# Substitutions in a minibinder against a LytTR-type domain

The target is an HTH LytTR-type domain-containing protein from Bacillota, possibly a single domain of it.

Target sequence: MNFIIQIDNTITEDTIILRACSRNKNYIYNVILYLQKNSSRIKVYDELHNLYLVTCHEIYYIENIDHKVYIYTEKDVYRCYLRFSELKKQLHNCGFCQINQSTLVNSIHIKSVRIEKDCHRSITLDNEECLIVNRRYRSFLKDQV

Starting 66-residue minibinder: MSQFEKQLIVERVFQILRKIVNKIKRELRKLGKESGDEEEAERMVELAGLSLAMSYFRMRRALRPQ

Co-folded model of the target and the binder:
């Protein structure tokens, strides 16, 4: 897939036009959805209660531990005061996949998936972290086609 | 020991730590009610929960290939 930038000053400043042949319309649609999802910001807090705004792209995975939500980025963990169900709803179209009852993983950061014994899967993320997919959730990527 | 077996051990250790932290949270809330300082007790409960999540994260990162 080749990408070319063409600047057109007749277009309004709040608009970006993506052009492709009709064969690529599903690809372009997914690119637009990805760009729109990554503009959203989520409020998160560190152990000193400092506020950070993180985008969907910066989030690696989300865990619900005892009804409290924690956001895992490339190198850090933060507290999020949204409920897990609210995050699932807000992130509905951001490519997050549920891998067990309490964990959502951002599929954009999945580097590889390994088949393990007893119908489990293990996911390696692009920061080299590994997560276990419960056997009840082993089809987790099928919904992201 | 395989990488997957190490991951399963981390999950088991996490569950043990989670139970301990939940006992601590209950004691913190009980003390806060008795002392009338429920706001400080809830701050300590929030910090305990985040510390558990950070420990879990560190355990997973320790399993990464070098």

The site consists of strands and loops in which tyrosines and aliphatic residues lie among many acidic side chains. The binder's first helix reaches from target Ile132 to Ile65 and Asp66, while its second crosses target Tyr70, Tyr72 and Val77. All structures and binding outcomes here are computed, not measured. Each trial alters the best design so far, called the template, and is compared with it.

## Trial 1: Arg60→His

Binder Arg60, in the second helix, hydrogen-bonds to target Tyr61, rests against Tyr61 and Leu131, and forms a salt bridge with Glu63. The predicted effect of histidine is neutral, and the template stays. His60 trades these contacts for a hydrogen bond to the target Cys130 backbone, while binder Arg61 pairs with target Glu74. The gains may offset the losses.

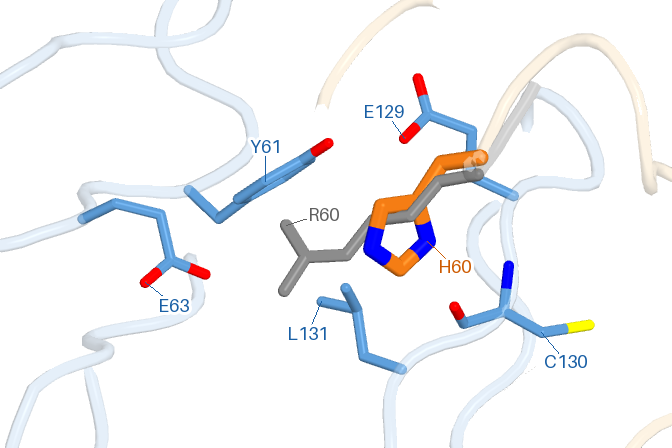
Arg60→His near target Tyr61, Glu63 and Cys130, with the old side chain gray, the new one orange and target residues blue. Dashes in these pictures mark polar contacts in a single prediction; the text counts only contacts that most of the models share.

## Trial 2: Phe4→Asp

Binder Phe4, early in the first helix, lies against target Glu116, His120 and Ile132. Aspartate leaves a weaker predicted binder and is dropped. Asp4 touches only Glu116, a like charge. Lost ring packing is the likely cost, perhaps with some repulsion.

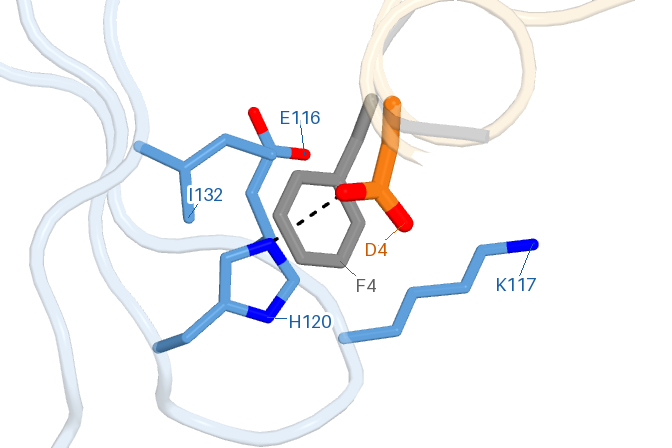
Phe4→Asp beside target Glu116, His120 and Ile132.

## Trial 3: Ala53→Tyr

Binder Ala53, in the second helix, sits against target Tyr70. Tyrosine greatly impairs predicted binding, so alanine stays. The binder can no longer be placed reliably, leaving no contacts to interpret. Plausibly, the helix lies too close to the target here to admit a ring.

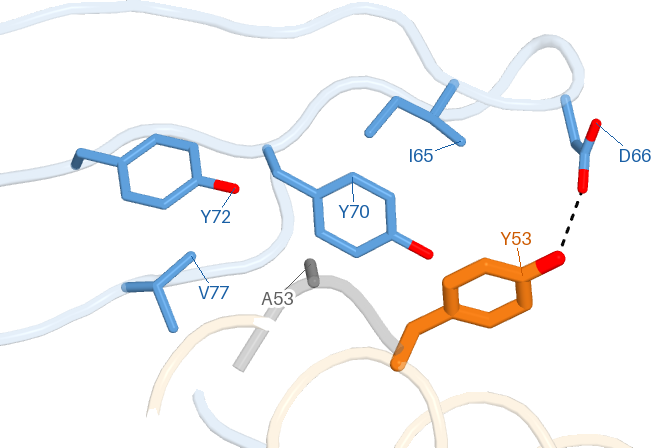
Ala53→Tyr among target Ile65, Tyr70, Tyr72 and Val77.

## Trial 4: Ala53→Met

Methionine replaces the same binder alanine over target Tyr70. This sequence is predicted to bind more loosely and is set aside. Met53 reaches target Ile65 as well as Tyr70, but binder Phe14 loses Ile65, and the backbone of binder Gly49 loses its hydrogen bond to Tyr70. Added bulk seems to displace existing contacts.

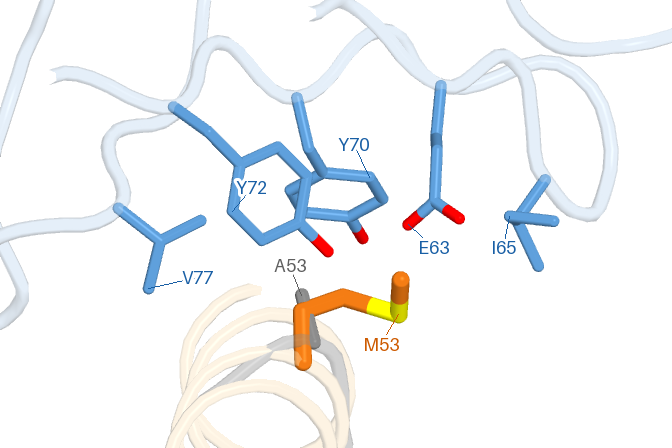
Ala53→Met with target Ile65, Tyr70 and Val77.

## Trial 5: Phe57→Leu

Binder Phe57, one helical turn further on, contacts target Tyr72, Lys75, Asp76, Val77 and Glu129. The computed verdict on leucine is favorable, and it enters the template. Leu57 keeps only Tyr72, Asp76 and Val77, but binder Arg60 now touches target Glu129, and binder Arg61 hydrogen-bonds to the target Thr73 backbone. The smaller side chain may let its neighbors settle closer.

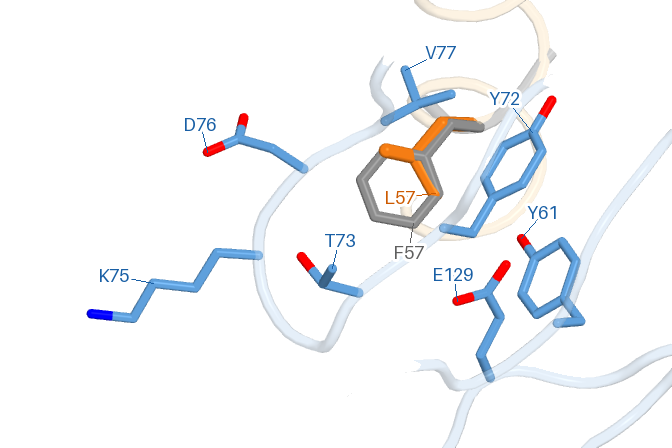
Phe57→Leu facing target Tyr72, Lys75, Asp76, Val77 and Glu129.

## Trial 6: Phe4→Ser

Serine removes the binder ring that meets target Glu116, His120 and Ile132. It leaves a far weaker predicted binder, and Phe4 stays. Ser4 hydrogen-bonds to Glu116 but reaches neither of the others. Since uncharged serine and acidic aspartate both lose ground, missing packing is the likelier shared cause.

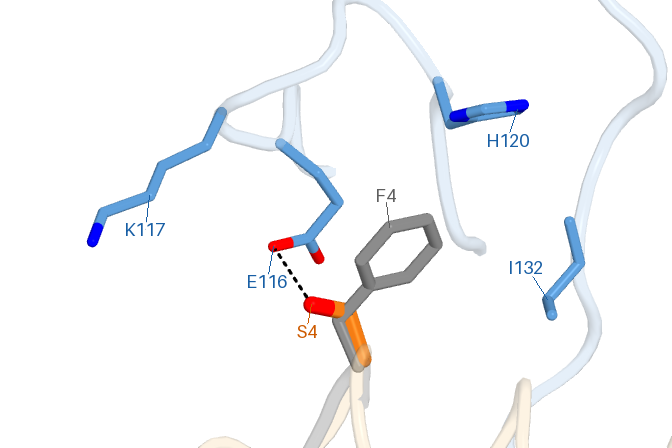
Phe4→Ser beside target Glu116, His120 and Ile132.

## Trial 7: Arg60→Ala

Binder Arg60 now engages target Tyr61, Glu63, Glu129 and Leu131. Trimming it to alanine sharply impairs modelled binding and is rejected. Ala60 makes no lasting contact, the binder shifts, and its distant Phe4 loses target Glu116, His120 and Ile132. Given the earlier tolerance of histidine, this position probably needs a side chain that reaches and hydrogen-bonds to the target.

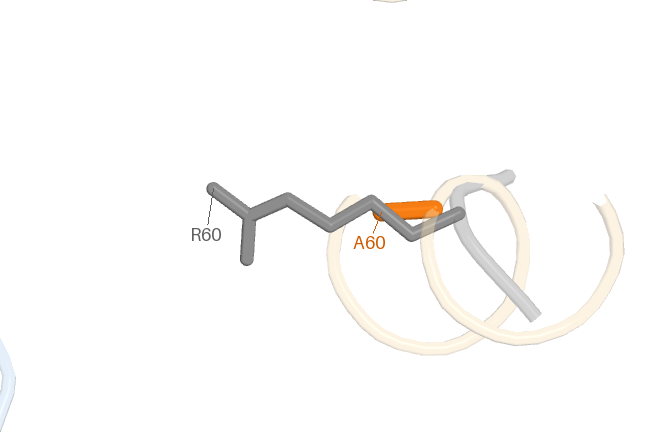
Arg60→Ala, with the old binder laid onto the new pose and no target residue near enough to draw.

## Trial 8: Met54→Lys

Binder Met54, in the second helix, rests on target Val77. The sequence containing lysine is predicted to bind more tightly and becomes the template. Lys54 keeps Val77 and adds salt bridges to target Glu47 and Asp76, while binder Ala53 also gains Val77. Lysine appears to suit this mixed patch, with its hydrocarbon stem against the valine and its charged tip near the acids.

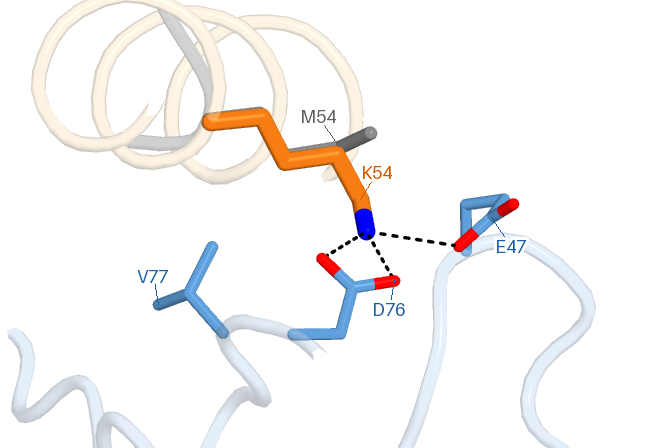
Met54→Lys with target Glu47, Asp76 and Val77.

## Trial 9: Lys54→Phe

Binder Lys54 bridges target Glu47 and Asp76 while touching Val77. The prediction for phenylalanine is strongly unfavorable, so lysine remains. No dependable arrangement of the complex emerges. The ring cannot form salt bridges, but neither could methionine, so its rigid bulk may also matter.

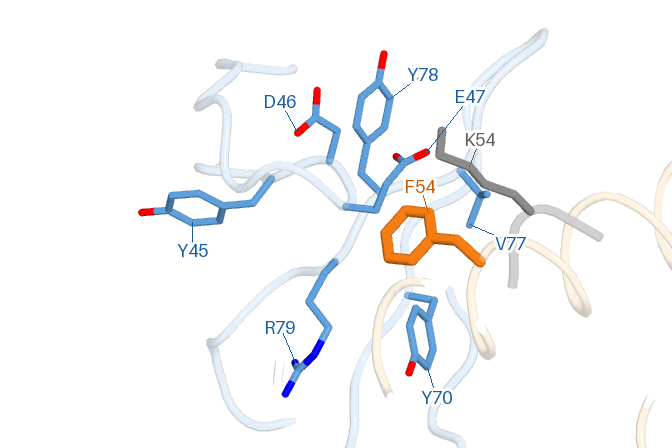
Lys54→Phe near target Asp46, Glu47, Tyr70 and Val77.

## Trial 10: Gln7→Ala + Tyr56→Arg + Arg58→Ala

In the binder's first helix, Gln7 touches target Cys130 and Ile132. In its second, Tyr56 lies against target Glu63, and Arg58 has no regular partner. Together the substitutions leave a stronger predicted binder, and all are carried forward.

Ala7 keeps Ile132, binder Gln3 picks up Cys130, Arg56 forms a salt bridge with Glu63, and Ala58 stays clear of the target. The new charge pair is a plausible contributor, but no substitution is tested alone.

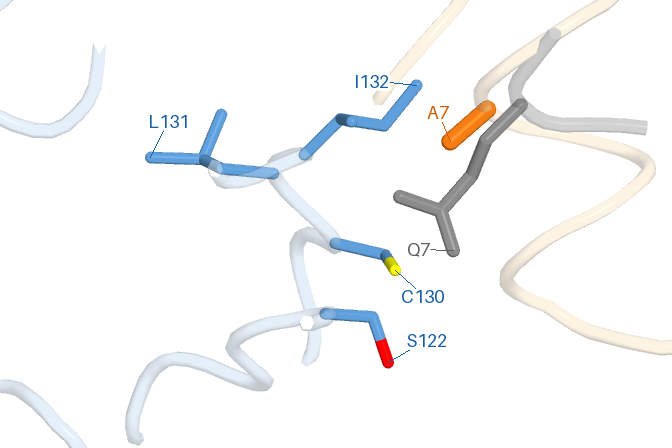
Gln7→Ala near target Ser122, Cys130, Leu131 and Ile132.

## Trial 11: Glu46→Asn + Leu47→Ala + Arg64→Lys

In the binder's second helix, Glu46 forms salt bridges with target Lys68 and Arg79, and Leu47 grazes target Glu47. Binder loop residue Arg64 hydrogen-bonds to the target Asn127 backbone and lies along Glu128 and Glu129. The combination impairs predicted binding and is discarded.

Asn46 only brushes Lys68, Ala47 has no consistent contact, and Lys64 keeps just Glu128. The lost salt bridges or the lost hydrogen bond could be responsible, and their effects cannot be separated.

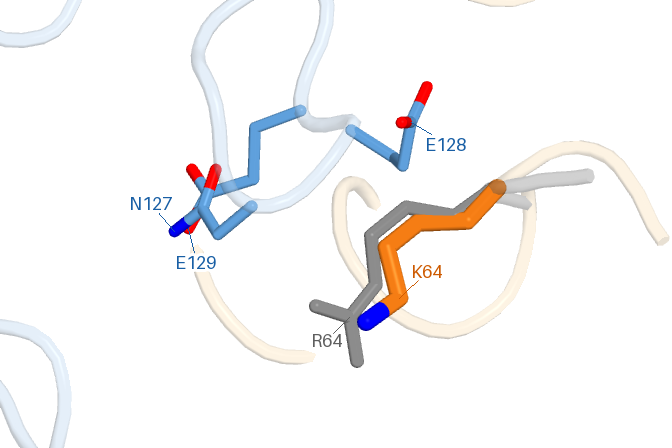
Arg64→Lys beside target Asn127, Glu128 and Glu129.

## Trial 12: Gln3→Met

Binder Gln3, near the start of the first helix, touches target Cys130. With methionine, the sequence is expected to bind about as tightly, and the template is unchanged. Met3 makes the same contact, suggesting that it does not depend on the glutamine amide.

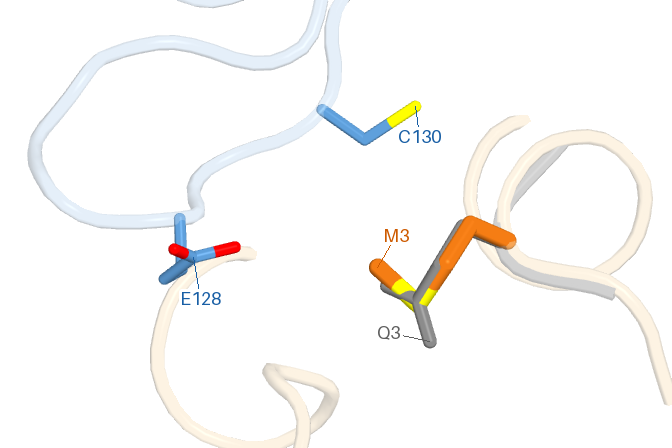
Gln3→Met with target Glu128 and Cys130.

## Trial 13: Leu50→Ile

Binder Leu50, in the second helix, nestles among target Asp46, Glu47, Tyr70, Val77 and Tyr78. The computed call on isoleucine is neutral, and leucine stays. Ile50 retains all but Val77, so a similarly sized aliphatic side chain apparently fills the space adequately.

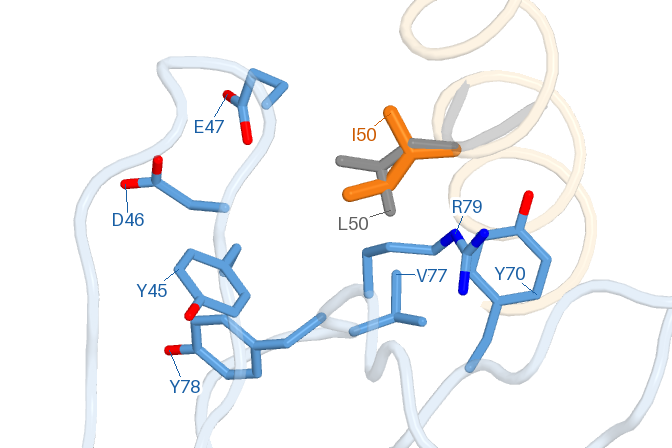
Leu50→Ile among target Asp46, Glu47, Tyr70, Val77 and Tyr78.

## Trial 14: Leu47→His

Binder Leu47 makes only glancing contact with target Glu47. Histidine leaves a roughly equal predicted binder and is not adopted. His47 is just as marginal, which suggests that this position contributes little.

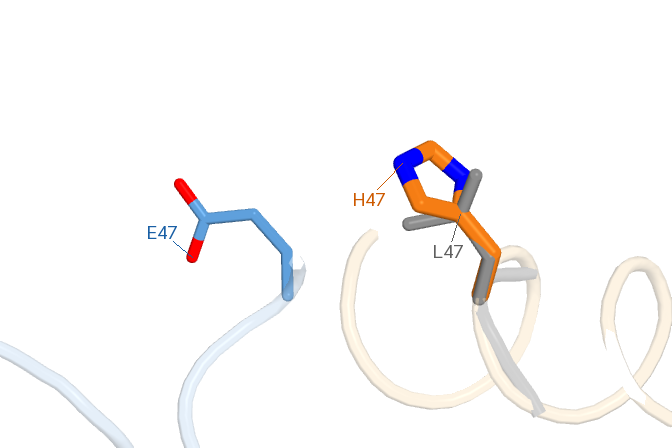
Binder Leu47→His next to target Glu47.

## Trial 15: Glu46→Asp

Binder Glu46 pairs with target Lys68 and Arg79. Shortening it to aspartate hardly moves predicted binding, so glutamate remains. The aspartate keeps both salt bridges and adds a hydrogen bond to target Tyr81. Charge may count for more than length at this basic patch.

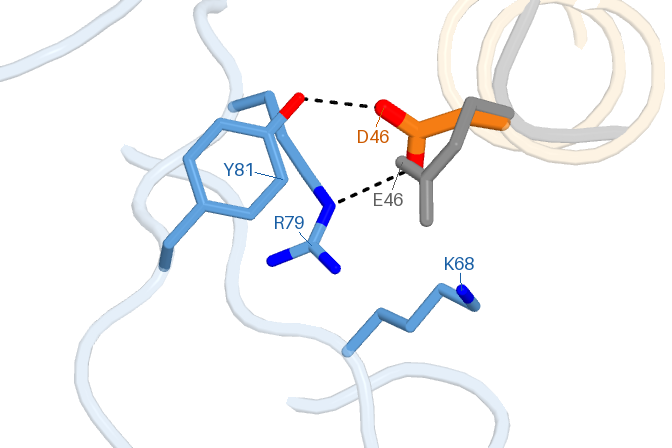
Glu46→Asp with target Lys68, Arg79 and Tyr81.

## Trial 16: Arg61→His

Binder Arg61, late in the second helix, hydrogen-bonds to the backbones of target Thr73 and Glu74 and forms a salt bridge with Glu129. The histidine variant is predicted to bind with much the same tightness, and arginine stays. His61 touches target Lys75 and hydrogen-bonds to Glu129, while binder Arg60 loses its salt bridge to target Glu63. The new contacts may compensate, though they do not fully explain the tolerance.

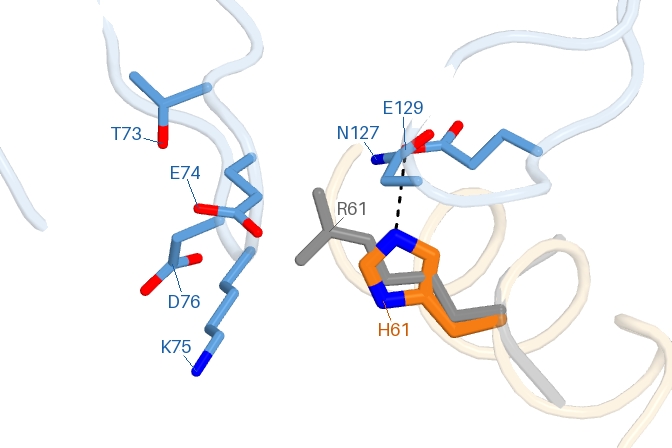
Arg61→His near target Thr73, Glu74, Lys75 and Glu129.

## Trial 17: Phe4→Arg + Arg56→Lys + Arg61→Trp

Binder Phe4 now contacts target Glu116, His120, Ser122 and Ile132. Binder Arg56 pairs with target Glu63, and binder Arg61 engages target Thr73, Glu74 and Glu129. The combined prediction is unfavorable, and the template stands.

Arg4 keeps only Glu116 and Ile132, and binder Leu8 loses Ile132. Lys56 preserves its salt bridge, whereas Trp61 rests on target Lys75 and Glu129 without arginine's polar bonds. Earlier trials make the loss of Phe4 a suspect, but its share is not isolated.

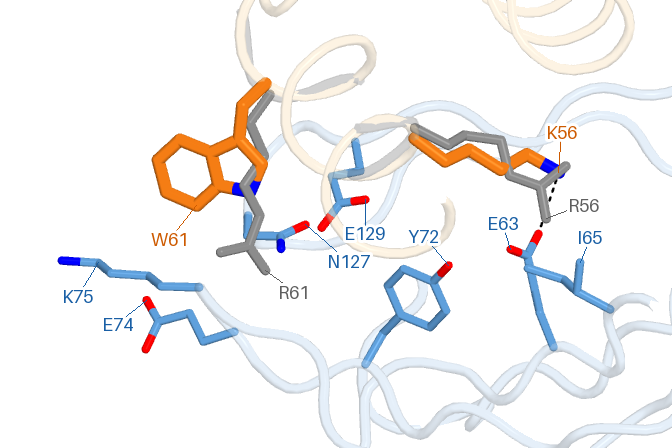
Arg61→Trp and Arg56→Lys with target Glu63, Glu74, Lys75 and Glu129.

## Trial 18: Ala7→Leu + Lys54→Pro + Leu57→Phe

Binder Ala7 touches target Ile132, binder Lys54 engages target Glu47, Asp76 and Val77, and binder Leu57 meets target Tyr72, Asp76 and Val77. The substitutions leave a much weaker predicted binder, and none is kept.

Leu7 adds target Cys130 and Leu131, and Phe57 regains Lys75 and Glu129, but Pro54 retains only Val77. Proline removes the salt bridges and may distort the helix, while Phe57 reverses an earlier gain. Any of the three could contribute.

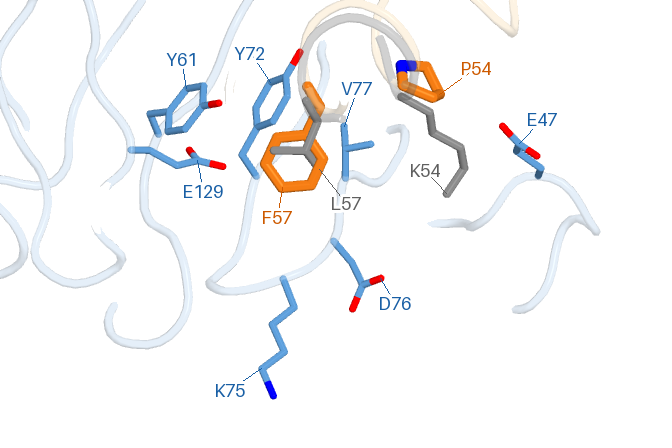
Leu57→Phe and Lys54→Pro with target Glu47, Tyr72, Asp76 and Val77.

## Trial 19: Arg18→Lys

Binder Arg18, in the first helix, lies against target Asp66 and forms a salt bridge with it. Lysine makes little difference to modelled binding, and arginine is retained. Lys18 loses the packing but keeps the salt bridge, so either positive side chain seems sufficient.

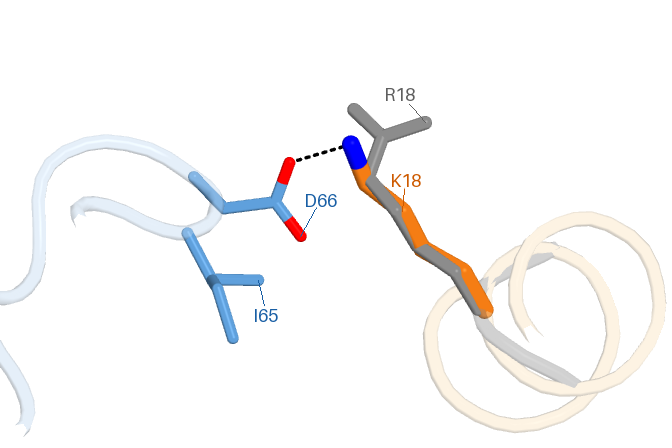
Arg18→Lys beside target Ile65 and Asp66.

## The final design

The best design is the template from trial 10, carrying Gln7→Ala + Met54→Lys + Tyr56→Arg + Phe57→Leu + Arg58→Ala. It is predicted to bind far better than the starting design, with a confidently modelled interface.

Final sequence: MSQFEKALIVERVFQILRKIVNKIKRELRKLGKESGDEEEAERMVELAGLSLAKSRLAMRRALRPQ

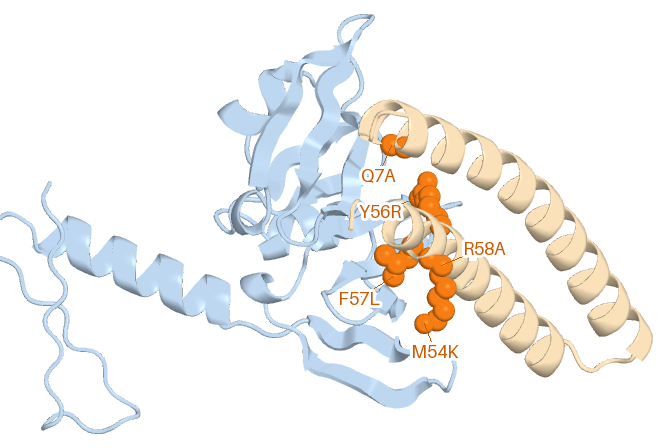
The whole final complex, with the target pale blue, the binder pale orange and side chains that differ from the start as orange spheres.

## What this target wants from a binder

The predictions favor a compact nonpolar face over target Tyr70, Tyr72 and Val77, with leucine or isoleucine at binder position 50, alanine at 53, and leucine rather than phenylalanine at 57. They also favor keeping binder Phe4 against target His120 and Ile132.

Around this face, the preferred design complements the target's charges. Binder Lys54, paired with target Glu47 and Asp76, has the clearest support, whereas binder Arg56 is favored only as part of a combination. Either acid at binder position 46 serves target Lys68 and Arg79, and arginine or lysine at binder position 18 serves target Asp66. Binder positions 60 and 61 each accept arginine or histidine, both able to hydrogen-bond, while positions 3 and 47 tolerate the single substitutions tried.

The predictions disfavor small polar residues at binder position 4, bulk at 53, phenylalanine at 54 and alanine at 60. On the less direct evidence of combined substitutions, they also argue against proline at 54 and against giving up the polar contacts of binder Glu46 and Arg64 together.